Interviewer: A tryptophan sits on a strand of our target, archaeal replication factor A, in a site it shares with a tyrosine, a phenylalanine and several basic side chains.

The target sequence, possibly a single domain, is: MVKSAAAVDYSEPLTPIADIGINSSYSVSGHVSGLDEIREFERADGTKNRVSNIYVSDDTGRIKVALWGEHADIVNNLDIGSEIRIIDAYAKAGRNEEVELSAGARTSIQILRK

The starting minibinder is: DKRKRKFTKEELNYIYNYFKYRYERLKAAVKRRGGGSTDEEEEILEEMEMILEAMRQFEDAEVIEEFMEQMEALMASLEARLRAA

How do they meet?

Designer: Every structure and binding outcome here is computed, not measured. The binder's second helix crosses that tryptophan, W68, and the target's Y90 and F41. Its third helix lies along target residues K92 to R95. Each trial is compared with the template, the best design so far.

Interviewer: In the first trial, do the binder mutations E43->D, I44->W and E53->D tend to improve or spoil binding?

Designer: They improve predicted binding greatly, and this becomes the template. Like the isoleucine, W44 rests on target Y90, but it adds a hydrogen bond to the target's A91 backbone. D43 keeps the salt bridge to target R106, loses the backbone bond there and gains contact with Y90. D53 stays against target F41 and R43 but releases the A44 backbone. The larger ring is a plausible contributor, though no mutation is isolated.

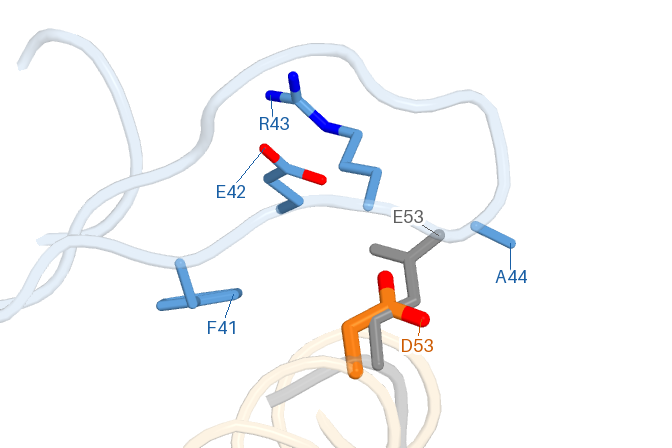
E53->D near target F41, E42, R43 and A44, with the old side chain gray, the new one orange and target residues blue. Throughout, dashed lines are the polar contacts of just the one model drawn; the discussion ignores those that don't recur across predictions.

Interviewer: True or false: D39->V, D43->M and A54->W together strengthen binding.

Designer: False; predicted binding gets much weaker, and no reliable complex emerges. In the template, these second-helix residues graze target R106, pair with its charge and lean on target F41, respectively. Removing the acids or adding bulk could each be responsible.

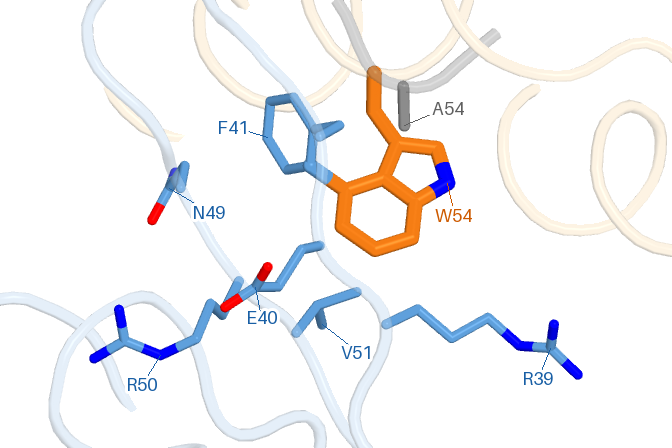
A54->W beside target R39, F41, N49 and V51.

Interviewer: Is binding lost with E62->D?

Designer: Yes, it declines sharply in the prediction. Neither acid steadily touches the target from this third-helix position, and binder E66 even gains a salt bridge to target K64. The contacts don't explain the drop.

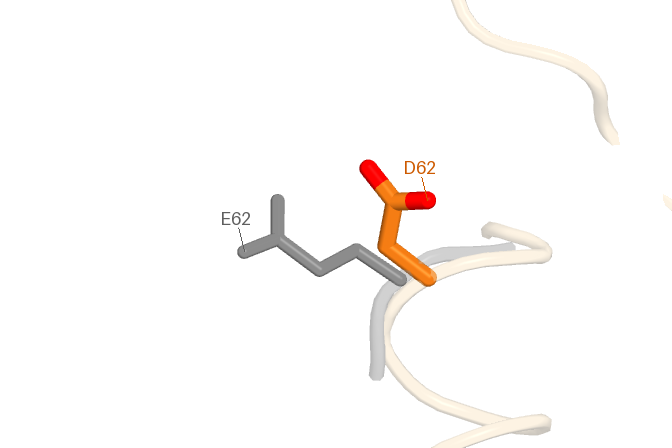
E62->D, with no target residue near enough to draw.

Interviewer: If S77->N were the only difference from the template, would binding remain the same?

Designer: No, it is expected to fall a long way. On the third helix, serine brushes target I22 and A93, while asparagine brushes I22, N23, A91 and K92. Binder E47 stops packing on target K92, although hydrogen bonds appear elsewhere. The larger amide may disturb the local fit.

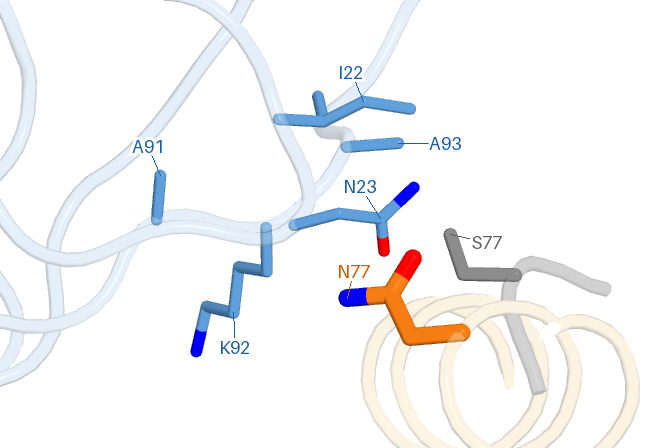
S77->N among target I22, N23, A91, K92 and A93.

Interviewer: Does the D39->W variant bind more tightly than the template?

Designer: No, it is predicted to bind far less tightly, with no dependable placement on the target. The aspartate only skims target R106, but a small acid may suit that positive neighbor better than a bulky ring. That would also fit the earlier variant containing valine here.

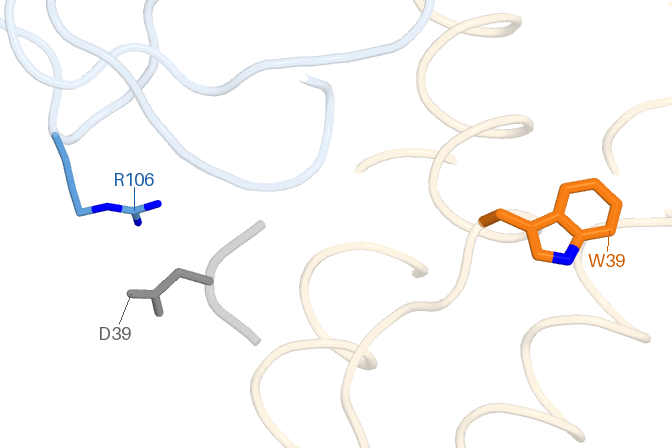
D39->W overlaid on the template's pose, beside target R106.

Interviewer: Does A54->M tend to help or harm binding?

Designer: It harms predicted binding badly, leaving the arrangement uncertain. Alanine lies against target F41, and methionine is hydrophobic too, so I suspect size. The helix may need to pass too close to that ring to accommodate methionine or the earlier tryptophan.

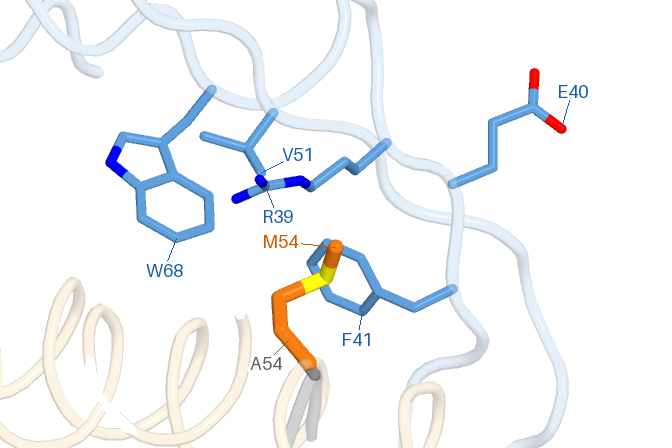
A54->M overlaid on the template's pose, near target R39, F41, V51 and W68.

Interviewer: True or false: the binder holds on more strongly with E40->N, W44->I and F58->Q.

Designer: False; the modelled binding is far weaker. Binder position 40 trades contact with target S24 for a hydrogen bond to S25 and packing on Y90. I44 still touches Y90 but has no ring NH to donate to the target's A91 backbone. In the binder's loop, Q58 gives up the phenylalanine's contacts with target R39 and F41. Losing either aromatic could outweigh the new bond.

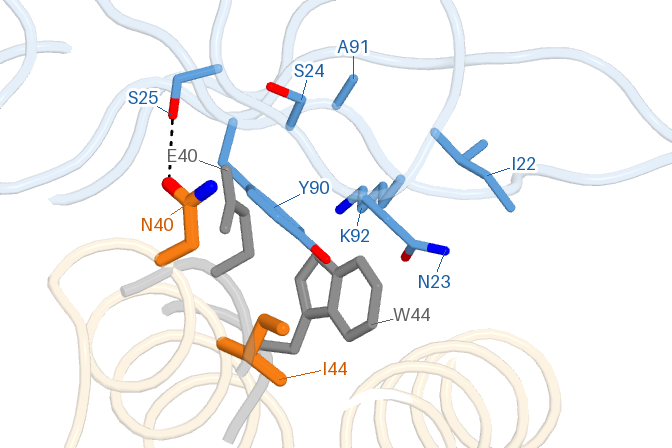
E40->N and W44->I near target I22, S24, S25, Y90 and A91.

Interviewer: Does E47->D cost the design its binding?

Designer: Yes, predicted binding falls steeply, and the model finds no convincing pose. From the second helix, E47 packs against target W68, Y90 and K92, hydrogen bonds to Y90 and S102, and forms a salt bridge with K92. Aspartate keeps the charge but is one carbon shorter, so reach probably matters.

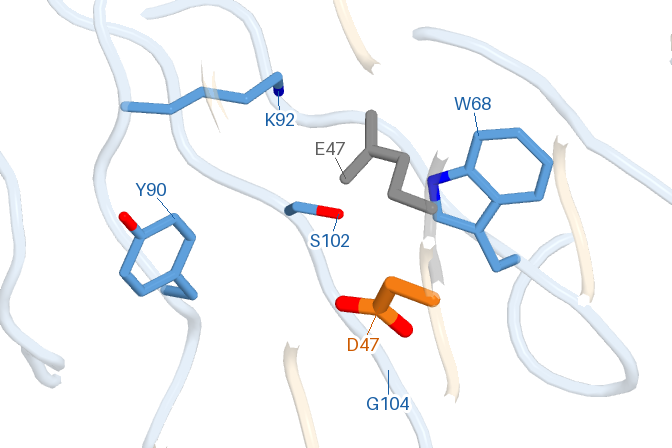
E47->D amid target W68, Y90, K92 and S102.

Interviewer: With E47->Q, D53->V and A54->E as the only changes, would binding hold steady?

Designer: No, the computed binding drops heavily, with no trustworthy complex. Glutamine has the length but not the charge to pair with target K92. Valine removes an acid beside target R43, and glutamate enlarges the alanine facing target F41. I can't divide the blame.

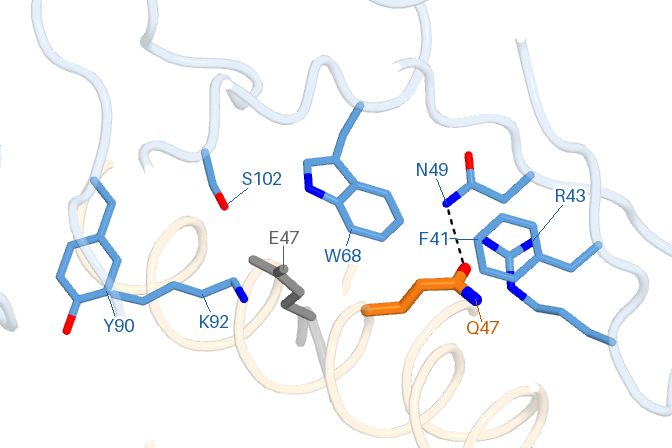
E47->Q with target W68, Y90, K92 and S102 around it.

Interviewer: Does the binder's E40->L variant bind more tightly than the template?

Designer: Yes, it is predicted to bind more tightly, and it becomes the new template. The glutamate lies against target S24 without a steady hydrogen bond. Leucine keeps that contact and extends it to target N23. It probably covers this loop without the cost of shielding an unpaired charge from water.

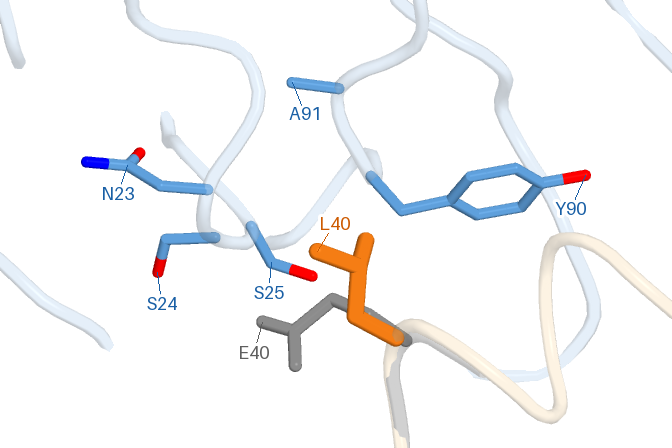
E40->L near target N23, S24, S25 and Y90.

Interviewer: Do W44->I, Q57->Y and A76->R tend to improve or spoil the hold on the target?

Designer: They spoil it badly in the prediction, and the binder shifts position. In this template W44 touches target I22 and Y90 and bonds to the A91 backbone; isoleucine retains only Y90. In the binder's loop, Y57 still packs on target F41 and E42 but loses glutamine's bond to the E42 backbone. R76, on the third helix, just grazes target A93, where alanine had no steady partner. The lost backbone bonds are plausible causes.

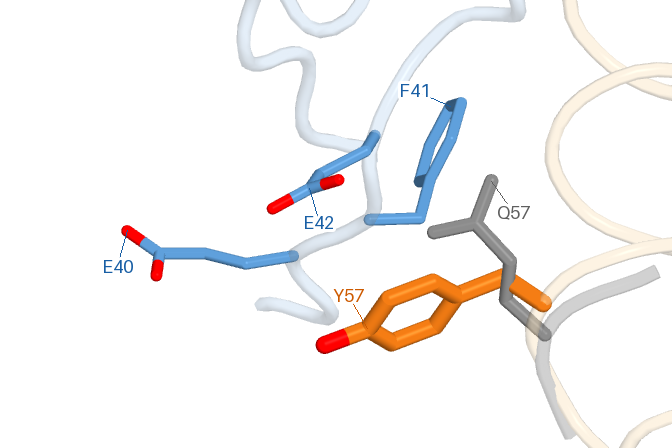
Q57->Y beside target E40, F41 and E42.

Interviewer: True or false: Q70->K strengthens binding.

Designer: False; binding is expected to weaken greatly. This third-helix glutamine has no steady target contact. Lysine gains a salt bridge to target E100 but brings positive charge near target K64 and K92, and binder E47 loses its packing on K92. Repulsion may outweigh the new pairing in this setting.

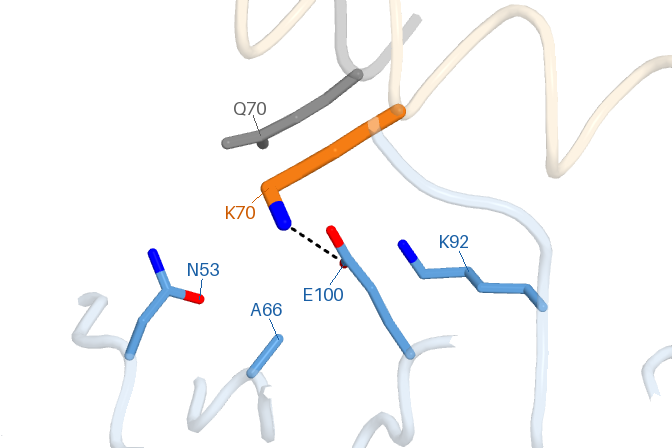
Q70->K near target N53, A66, K92 and E100.

Interviewer: Is binding lost when Q70->K comes with A73->G and A76->R?

Designer: No, predicted binding is roughly preserved, and the template stays. K70 is still near both target lysines, but here it hydrogen bonds to target N53. G73 barely reaches target A93, whereas alanine packs on A93 and G94. R76 gains a bond to the target's G94 backbone, while binder E66 loses its salt bridge to target R39. The added mutations seem to offset the lysine, though I can't say which is responsible.

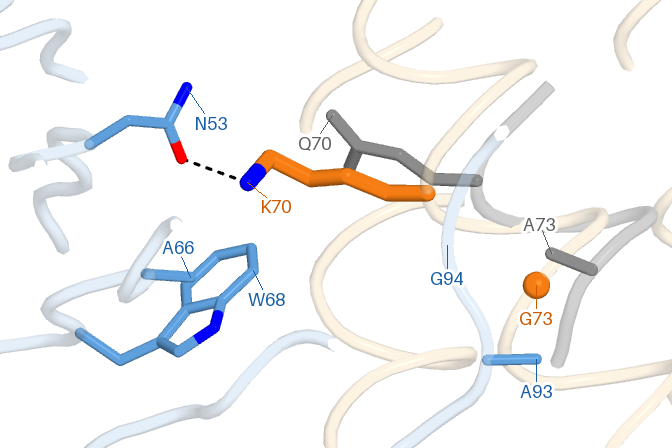
Q70->K and A73->G near target N53, W68, A93 and G94.

Interviewer: If L74->D were the sole change, would binding stay the same?

Designer: No, it would be far weaker by prediction, with no settled pose. The third-helix leucine packs against target K92. An acid sounds attractive there, but much of a lysine side chain is hydrocarbon, and binder E47 already pairs with its charge. Aspartate probably removes useful packing and may destabilize the helix.

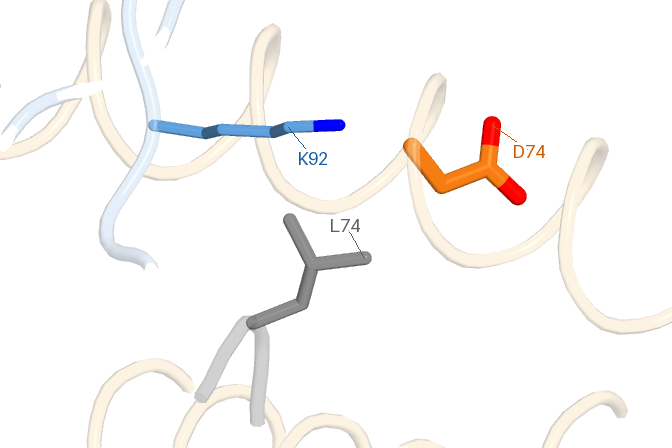
L74->D overlaid on the template's pose, beside target K92.

Interviewer: Does a variant with W44->I, E69->S and A73->G grip more tightly than the template?

Designer: No, far less tightly in the model, and the pose moves. I44 again lacks tryptophan's contact with target I22 and its bond to A91. On the third helix, S69 cannot replace the salt bridge to target R95, and G73 gives up most of the packing on target A93 and G94. Several supports go together, so none is singled out.

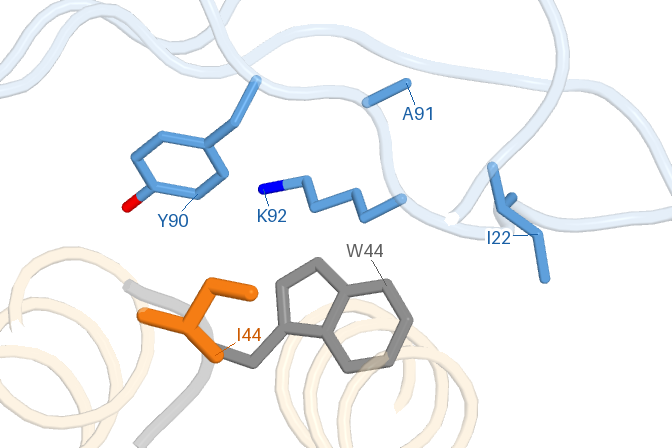
W44->I near target I22, Y90, A91 and K92.

Interviewer: Do E47->Q, D53->H and E66->A tend to improve or spoil binding?

Designer: They spoil predicted binding severely, and no credible pose remains. The template's acids pair with target K92, lie against target F41 and R43, and pair with target R39, respectively. Stripping negative charge opposite this basic surface is a likely explanation, though the individual effects are unknown.

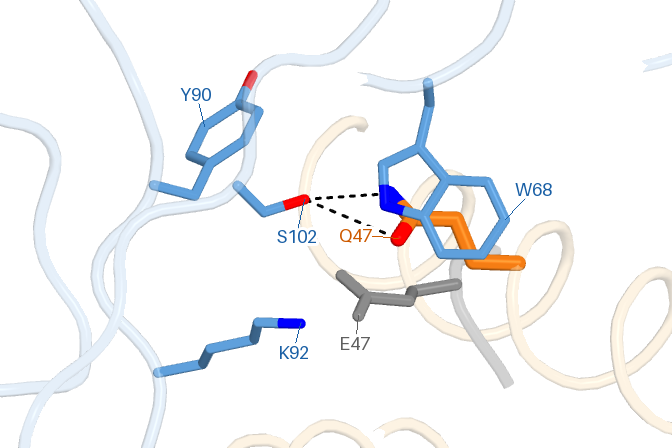
E47->Q facing target W68, Y90, K92 and S102.

Interviewer: True or false: A76->R alone strengthens binding.

Designer: False; predicted binding is essentially unchanged, so the template stays. Neither residue holds a steady target contact, and binder F58 slips off target F41. Arginine's earlier bond to the target's G94 backbone apparently depends on its accompanying mutations.

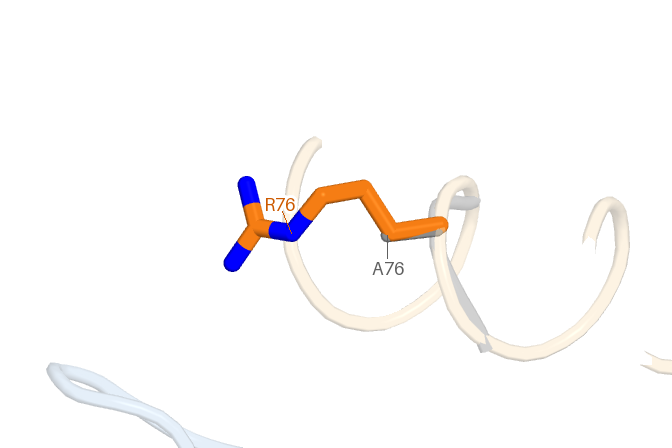
A76->R, with no target residue close enough to show.

Interviewer: Which design comes out best overall?

Designer: The one carrying E40->L, E43->D, I44->W and E53->D. Its modelled interface is confident, and its predicted binding is far better than the starting design's.

Its sequence is: DKRKRKFTKEELNYIYNYFKYRYERLKAAVKRRGGGSTDLEEDWLEEMEMILDAMRQFEDAEVIEEFMEQMEALMASLEARLRAA

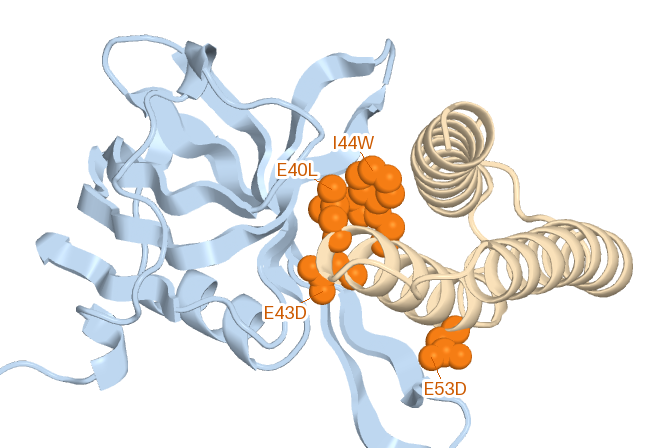
The final complex, with the target pale blue, the binder pale orange and the side chains changed from the start as orange spheres.

Interviewer: What does this target want from a binder?

Designer: The predictions favor a full-length glutamate at binder position 47, reaching target Y90, K92 and S102, with M50 and I51 covering target W68. They favor leucine at 40 against the target's N23 and S24, small alanine at 54 against F41, and leucine at 74 along K92. Tryptophan at 44 appears valuable for its packing and backbone bond, although it never changes alone.

Around this center, the best model sets binder acids at 39 and 43 by target R106, 53 by R43, 66 by R39 and 69 by R95. The binder's Q57 and F58 lie over target F41.

The predictions argue against bulk at binder positions 39 and 54, aspartate at 47, 62 or 74, asparagine at 77, and lysine introduced alone at 70. They favor acids that can reach the target's positive charges, combined with close packing that leaves room for its aromatic rings.